Scientist: The target is an OmpA-like domain-containing protein from Bacteroidota: MILRNVFFDTAKSSLRDASKTELNRLLKVLNDHPKIRIEISGHTDNVGSLSYNEKLSNDRAKSVVNYLIKNGISKSRLEFKGYAYEQAIADNNTKEGRQLNRRVEYKIL

The starting nanobody, numbered sequentially like the target, is: QVQLVESGGGLVQAGGSLRLSCAASGSIENDRNIGWYRQAPGKQRELVAAIIRYGNTVYADSVKGRFTLSRDNAKNTVYLQMNSLKPEDTAVYYCNVVTGRFYWGQGTQVTVSS

Backbone model:
């Protein structure tokens, strides 16, 4: 399941204030279902090298994980991984596609 | 391998409507990213509308309120309803499906006369 409205500015891993609404929805899911574990996956557009984007995507995923931990979710329930630009969901040749690719997703393990 | 066939393009006067269809040979279930892009002569291709996996829908600012994206899973078909068309909407419209790889249709011409 893709986190809605958890998007990032170019080259940034910090969370926008608008992302907190979607993250609070995720917190409710995690609190309502205390046994589930999730993986947070980070993603970038294709601007820059693979190694740069591996780090950036990993840092984006970490930002979400840190937010969840700060809000009471056990670290043992959370895994994260950066995928750089290797799992694009929209065309990187367009401005709007690059914005869609600068994202974080989660999936239930 | 996904094959995509667009239809529904044509010539229409400004203010008119068209409905584009994109028929897929493979499944277009909720775990796929499906989009419409357009490219006018001499312009860069731009995203028009997309369904992000699990149902999130996004639209380009230039088409919000005028275009509606929908899918019919039983027909493996995605639709772009285009209302209040403007000459600036004239372009070749491409359907795109992303499932590990990017799959593109051949495109369908939309021409909006003033």
């Amino acid at each position: 399941m893709i986190l809605r409205n958890v998007f990032f500015d170019t080259a940034k891993s910090s969370l926008r204030d608008a992302s907190k609404t979607e993250l609070n929805r995720l917190l409710k899911v995690l609190n309502d279902h205390p046994k589930i574990r999730i993986e947070i996956s980070g993603h970038t557009d294709n601007v820059g090298s693979l190694s740069y984007n591996e780090k950036l995507s990993n840092d984006r995923a970490k930002s979400v994980v840190n937010y969840l931990i700060k809000n009471g979710i056990s670290k043992s329930r959370l895994e994260f991984k950066g995928y750089a630009y290797e799992q694009a969901i929209a065309d990187n040749n367009t401005k709007e596609g690059r914005q869609l690719n600068r994202r974080v997703e989660y999936k239930i393990l | 391998q996904v094959q995509l066939v667009e239809s529904g393009g044509g010539l229409v006067q400004a203010g008119g409507s068209l409905r584009l269809s994109c028929a897929a040979s493979g499944s277009i279930e909720n775990d796929r990213n499906i989009g419409w892009y357009r490219q006018a002569p001499g312009k860069q291709r731009e995203l028009v509308a997309a369904i992000i996996r699990y149902g999130n829908t996004v639209y380009a600012d230039s088409v919000k309120g005028r275009f509606t994206l929908s899918r019919d899973n039983a027909k493996n078909t995605v639709y772009l309803q285009m209302n209040s068309l403007k000459p600036e909407d004239t372009a070749v419209y491409y359907c795109n499906v992303v499932t590990g790889r990017f799959y593109w249709g051949q495109g369908t011409q939309v021409t909006v006369s003033s």

Colleague: All structures and binding outcomes here are predictions, with no measurements behind them.

Scientist: Binder N33 and I52 touch target I89, I52 and R53 touch target I2, R53 pairs with target E105, and N56 hydrogen-bonds to target R4. Does N33R/I52R/R53A/N56K strengthen the binder's hold?

Colleague: No, predicted binding gets weaker, and no reliable pose emerges. Putting two arginines beside a hydrophobic patch may be costly.

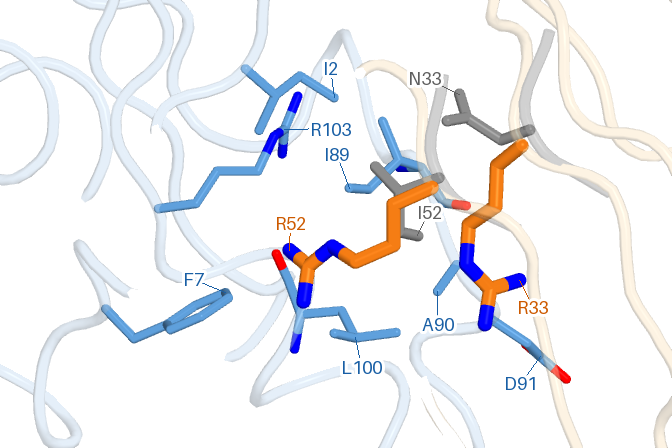
I52R/N33R overlaid on the earlier pose near target I2 and I89, with old side chains gray, new ones orange and target residues blue. Only one of the repeated predictions is pictured each time, with dashes for its possible hydrogen bonds; the text goes by what most predictions agree on, which may be fewer bonds.

Scientist: In the binder's CDR3, V98 meets target I89 and F102 covers target A88, A90 and D91. Does the I52V/R53K/V98F/F102V variant bind less well than the baseline?

Colleague: Yes, it is predicted to bind less well. Its placement is uncertain, though shrinking binder F102 could sacrifice packing.

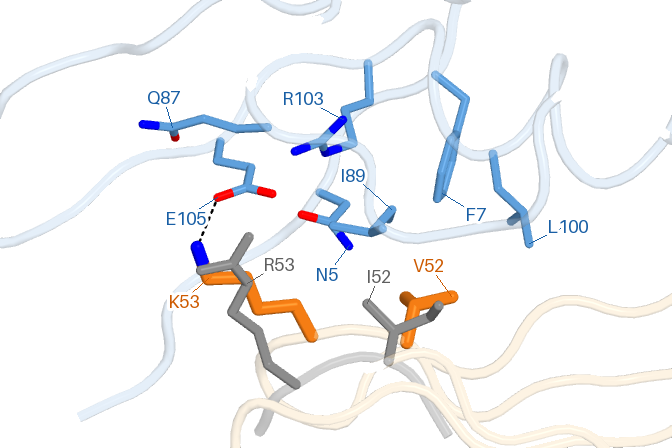
R53K/I52V near target I89, R103 and E105.

Scientist: Binder Y54 rests on target M1. What does R53K/Y54W/N56S/F102Y do to the strength of the complex?

Colleague: It weakens the modelled complex. Without a dependable structure, contacts cannot explain why these fairly conservative mutations hurt.

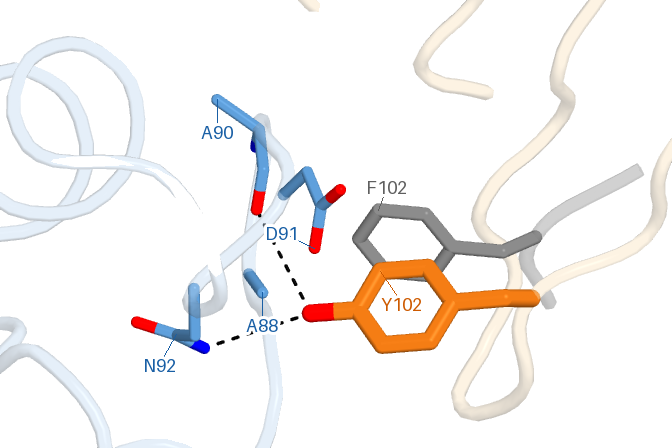
F102Y near target A88, A90 and D91.

Scientist: Binder V58 lies against target L100. Would the N33F/I52F/N56S/V58I variant bind less well than the baseline?

Colleague: Yes, weaker binding is expected. The pose is unresolved, but two new rings might crowd target I89.

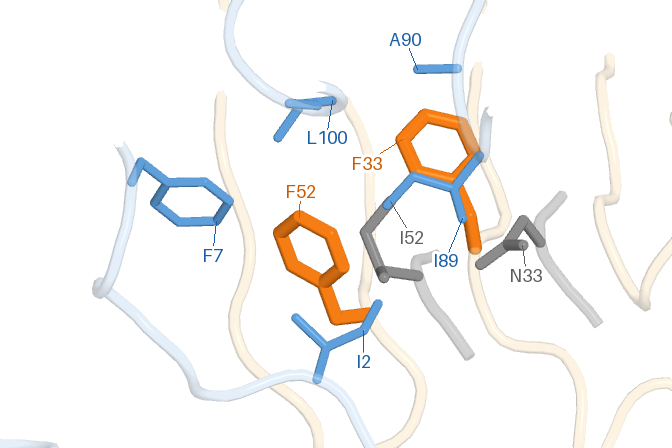
I52F/N33F near target I2, I89 and L100.

Scientist: Does N33V/Y54L/V58D, changing the residues against target I89, M1 and L100, strengthen the hold?

Colleague: No, predicted binding weakens, with no clear docking arrangement. Aspartate is probably a poor partner for the target's leucine.

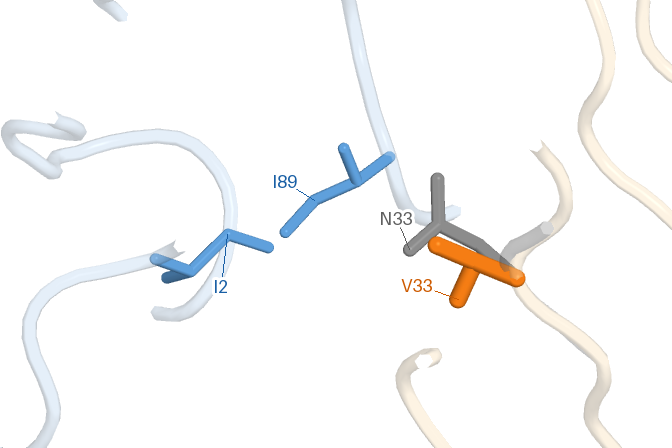
N33V overlaid on the earlier pose near target I2 and I89.

Scientist: I52L/Y54N/N56Q changes CDR2 residues touching target I2, I89, M1 and R4. Does this variant bind less well than the baseline?

Colleague: No, it is predicted to bind far better and becomes the baseline. Binder N54 hydrogen-bonds to target N5 and the L3 backbone, while binder Q56 lies along target R4 and bonds to the N5 backbone. Binder L52 keeps target I89, and framework L47 gains target L100. The amides plausibly suit this loop's exposed polar groups, though no mutation is tested alone.

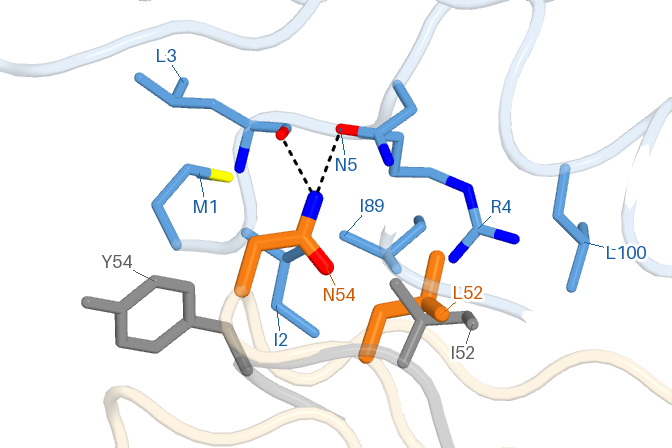
Y54N/I52L near target L3, N5 and I89.

Scientist: Binder N33 touches target I89, I34 has no stable contact, and N54 holds that loop. What does N33T/I34M/N54Y do to the complex?

Colleague: It greatly weakens predicted binding. Binder T33 bonds to the target's I89 backbone, and Y54 reaches target I2 and E105. However, the bonds to target L3 and N5 disappear, suggesting they matter more than these replacements.

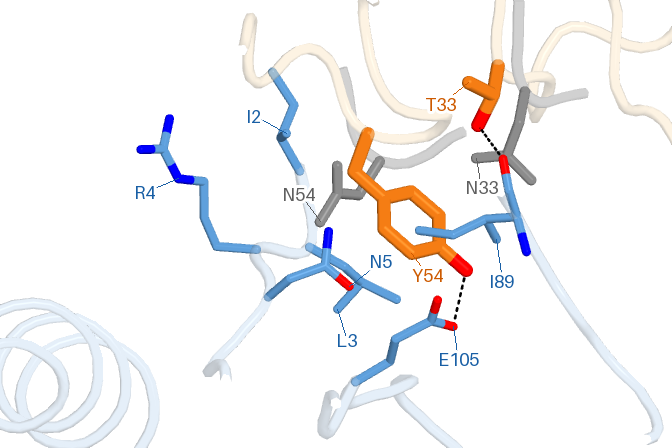
N54Y/N33T near target I2, N5, I89 and E105.

Scientist: Binder Q56 contacts target R4 and N5, and V98 contacts target I89. Would Q56L/V98F bind less well than the baseline?

Colleague: Yes, far less well by prediction, and it cannot be placed reliably. Leucine's side chain cannot hydrogen-bond, and phenylalanine may be too bulky.

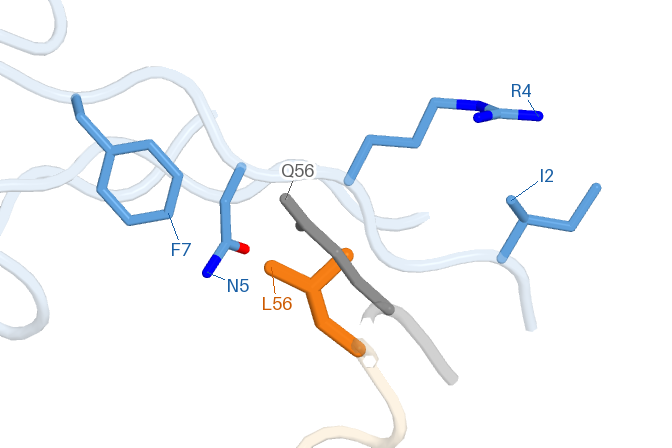
Q56L near target R4 and N5.

Scientist: Does N33F/Q56W/V58A, altering contacts with target I89, R4, N5 and L100, strengthen the hold?

Colleague: No, computed binding gets much weaker. Binder F33 covers target I89 and A90, and W56 covers target R4, F7 and L100. Yet binder A58 loses target L100, and the backbone bonds to target L3 and N5 go. Aromatic packing apparently fails to compensate.

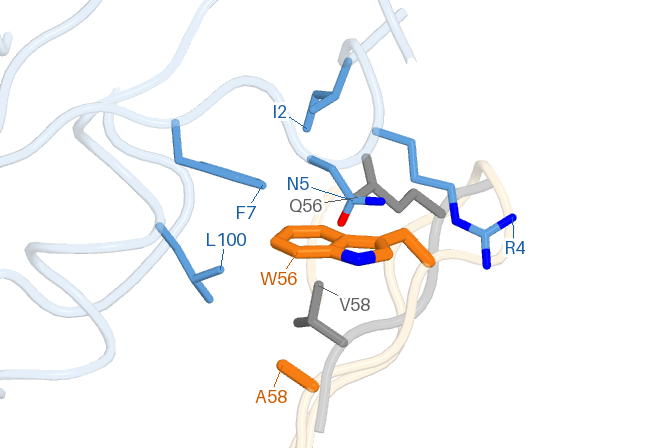
Q56W/V58A near target R4, F7 and L100.

Scientist: Binder V58 sits on target L100, and F102 on target A88, A90 and D91. Does V58D/F102Y bind less well than the baseline?

Colleague: Yes, much less well in the prediction, with no trustworthy pose. Burying a charge or an extra hydroxyl could be responsible. Both mutations appear in earlier losing variants, but never alone.

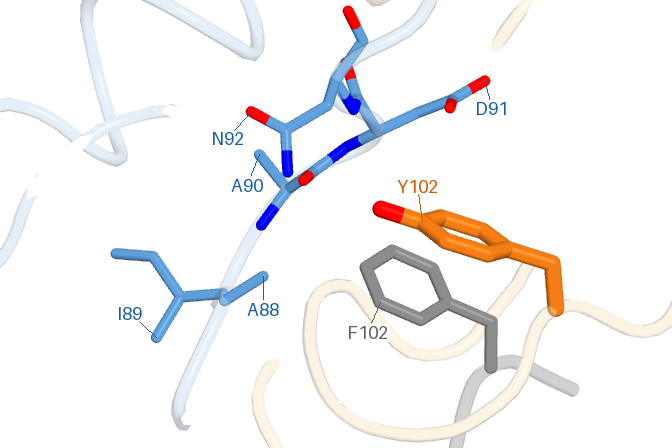
F102Y overlaid on the earlier pose near target A88, A90 and D91.

Scientist: What does N33L/V58I, at the contacts with target I89 and L100, do to the complex?

Colleague: It sharply weakens the modelled complex. Both contacts persist and binder R32 gains target Q87, A88 and I89, but binder R53 loses target E105 and F102 loses target D91. The new side chains may shift the fit, though the contacts hardly explain so large a drop.

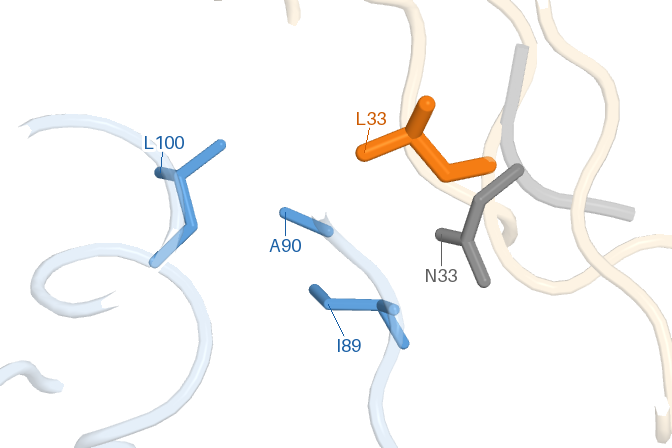
N33L near target I89, A90 and L100.

Scientist: Binder R53 forms a salt bridge with target E105 but sits near the target's positive R103. Would R53G/N54R/F102V bind less well than the baseline?

Colleague: Yes, far weaker binding is expected. The geometry is uncertain, but removing the binder's N54 amide and F102 ring probably undermines two separate patches.

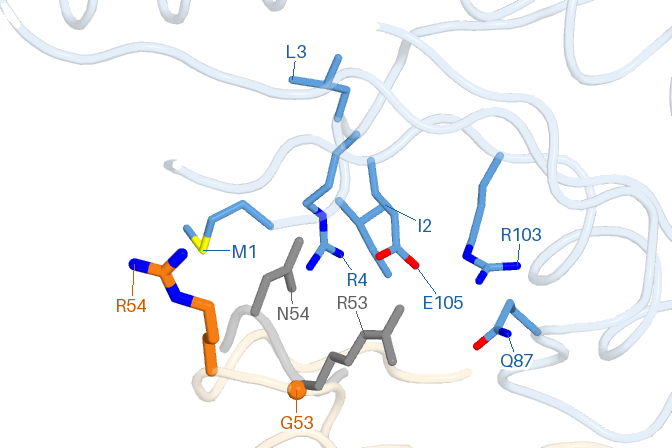
N54R/R53G near target L3, R103 and E105.

Scientist: Does N33M/R53E/N54M, replacing partners of target I89, E105, L3 and N5, strengthen the hold?

Colleague: No, predicted binding gets weaker. Binder M33 meets target A90 and L100, M54 meets target M1, and E53 only grazes the target. Binder R32 takes over the salt bridge, but the bonds to target L3 and N5 vanish, which may explain the decline.

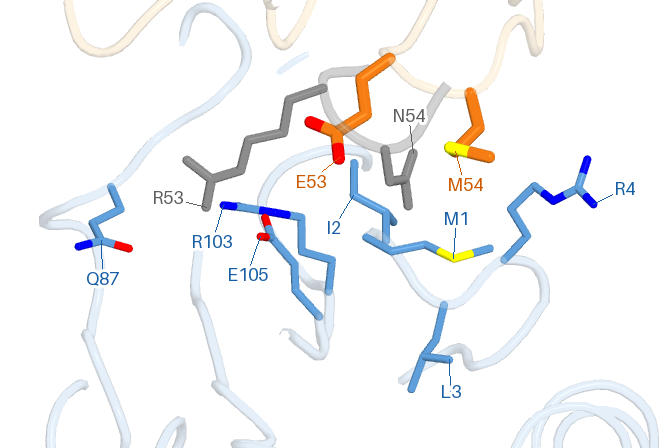
R53E/N54M near target M1, I2 and E105.

Scientist: Binder T57 has no lasting contact, while its neighbours touch target R4, N5 and L100. Does N33Y/Q56R/T57S/V58P bind less well than the baseline?

Colleague: Yes, far less well as modelled. Binder Y33 bonds to target E105 and P58 keeps target L100, but binder R56 approaches target R25. Charge repulsion and the lost backbone bonds to target L3 and N5 are plausible causes.

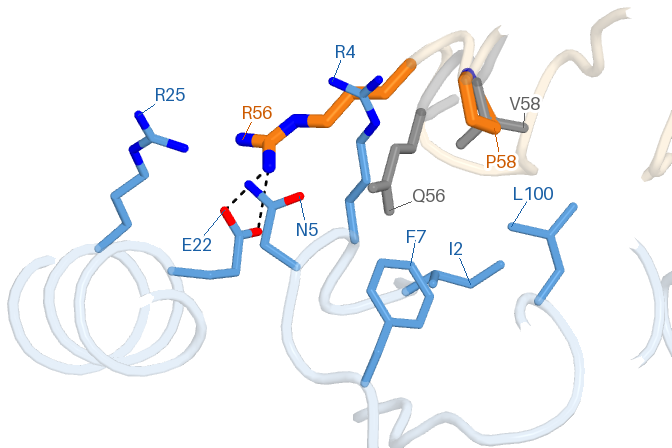
Q56R/V58P near target R4, R25 and L100.

Scientist: N33I/R53L/N54F/F102S changes partners of target L3, N5, E105 and the stretch from A88 to D91. What does it do to the complex?

Colleague: It greatly weakens predicted binding and leaves the pose in doubt. Losing the binder's N54 amide and F102 ring may again be the problem.

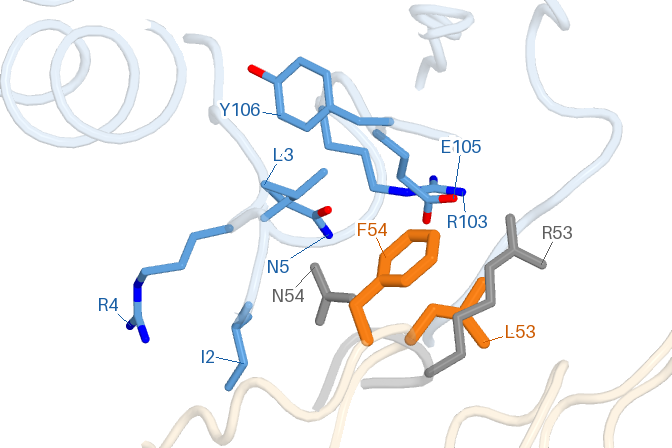
R53L/N54F overlaid on the earlier pose near target L3, N5 and E105.

Scientist: Binder L52 contacts target I89, and G55 just brushes target I2. Would L52R/R53P/N54Y/G55L bind less well than the baseline?

Colleague: Yes, it is expected to bind much less well, with no settled arrangement. Adding proline while removing glycine could distort CDR2, and arginine seems ill suited to target I89.

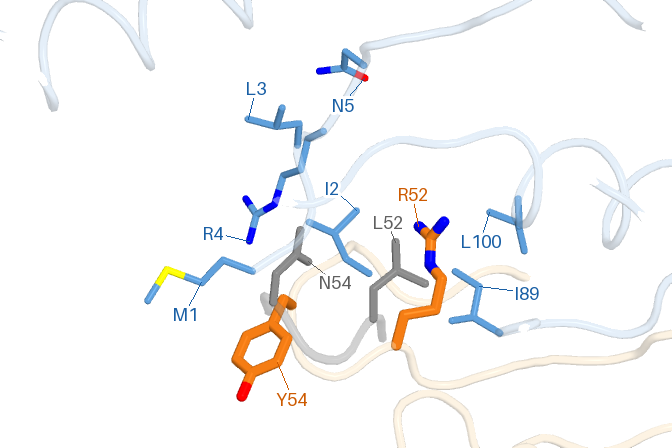
N54Y/L52R near target L3, N5 and I89.

Scientist: Binder R53 still pairs with target E105 beside R103, while binder T57 and G100 lack steady partners. Does R53H/G55R/T57I/G100S strengthen the hold?

Colleague: Yes, it strengthens predicted binding and becomes the baseline. Binder H53 touches and hydrogen-bonds to target E105, R55 rests on target I2, and binder I57 and S100 still lack steady partners. Histidine may ease repulsion from target R103 while the loop bonds survive, though its contribution is not isolated.

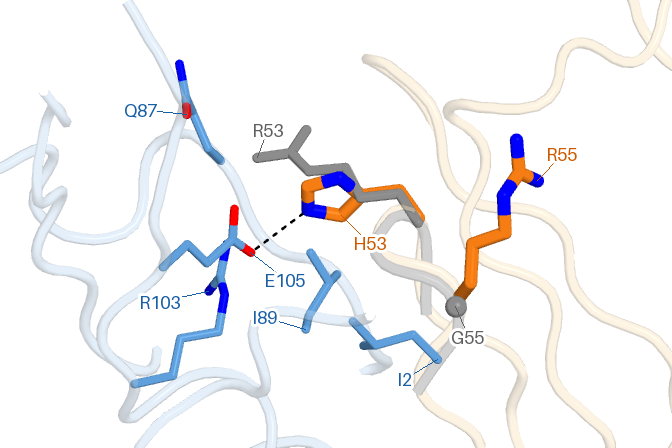
R53H/G55R near target I2, R103 and E105.

Scientist: Binder N33 touches target I89, and R55 touches target I2. Does N33A/R55G bind less well than the baseline?

Colleague: No, it is predicted to bind better, and both mutations are kept. Binder A33 retains target I89, while R32 settles against target Q87 and I89 and bonds to the A88 backbone. Binder G55 only skims target I2, and H53 loses target E105. Alanine may allow a closer fit, but the same R32 contacts arise with N33L/V58I, so they alone cannot explain the gain.

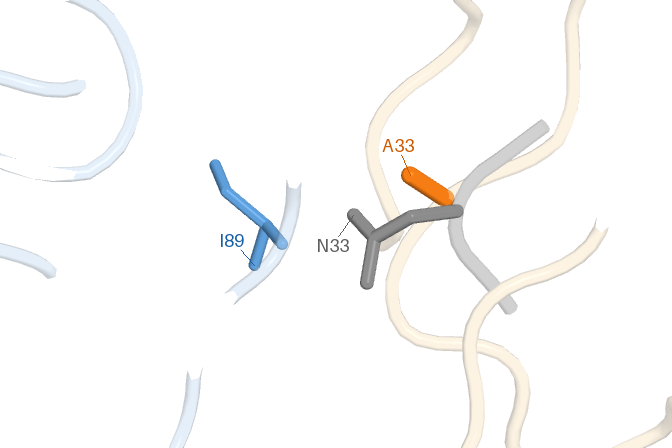
N33A beside target I89.

Scientist: Which design is best overall?

Colleague: That last variant, predicted to bind far better than the start, with a confidently modelled interface. It carries N33A/I52L/R53H/Y54N/N56Q/T57I/G100S: QVQLVESGGGLVQAGGSLRLSCAASGSIENDRAIGWYRQAPGKQRELVAAILHNGQIVYADSVKGRFTLSRDNAKNTVYLQMNSLKPEDTAVYYCNVVTSRFYWGQGTQVTVSS

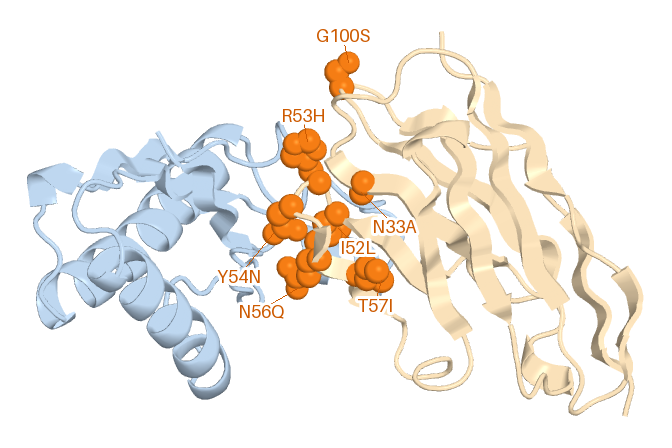
The final complex, with the target pale blue, the binder pale orange and side chains that differ from the start as orange spheres.

Scientist: What does this target want from a binder?

Colleague: The predictions favor amides at binder 54 and 56, hydrogen-bonding to target L3 and N5. They favor modest aliphatic side chains around the hydrophobic patch: binder A33, L52 and V98 on target I89, and binder L47 and V58 on target L100. The binder's aromatic Y37, F102 and W104 gather around target D91, and binder R32 reaches the target's A88 backbone. A salt bridge to target E105 appears dispensable.

Because the mutations come in groups, the cautions are inferences. The predictions favor avoiding bulk at binder 33 and 98, charge at 52 and 58, replacement of F102, and trading either amide for a larger hydrophobic or positive side chain.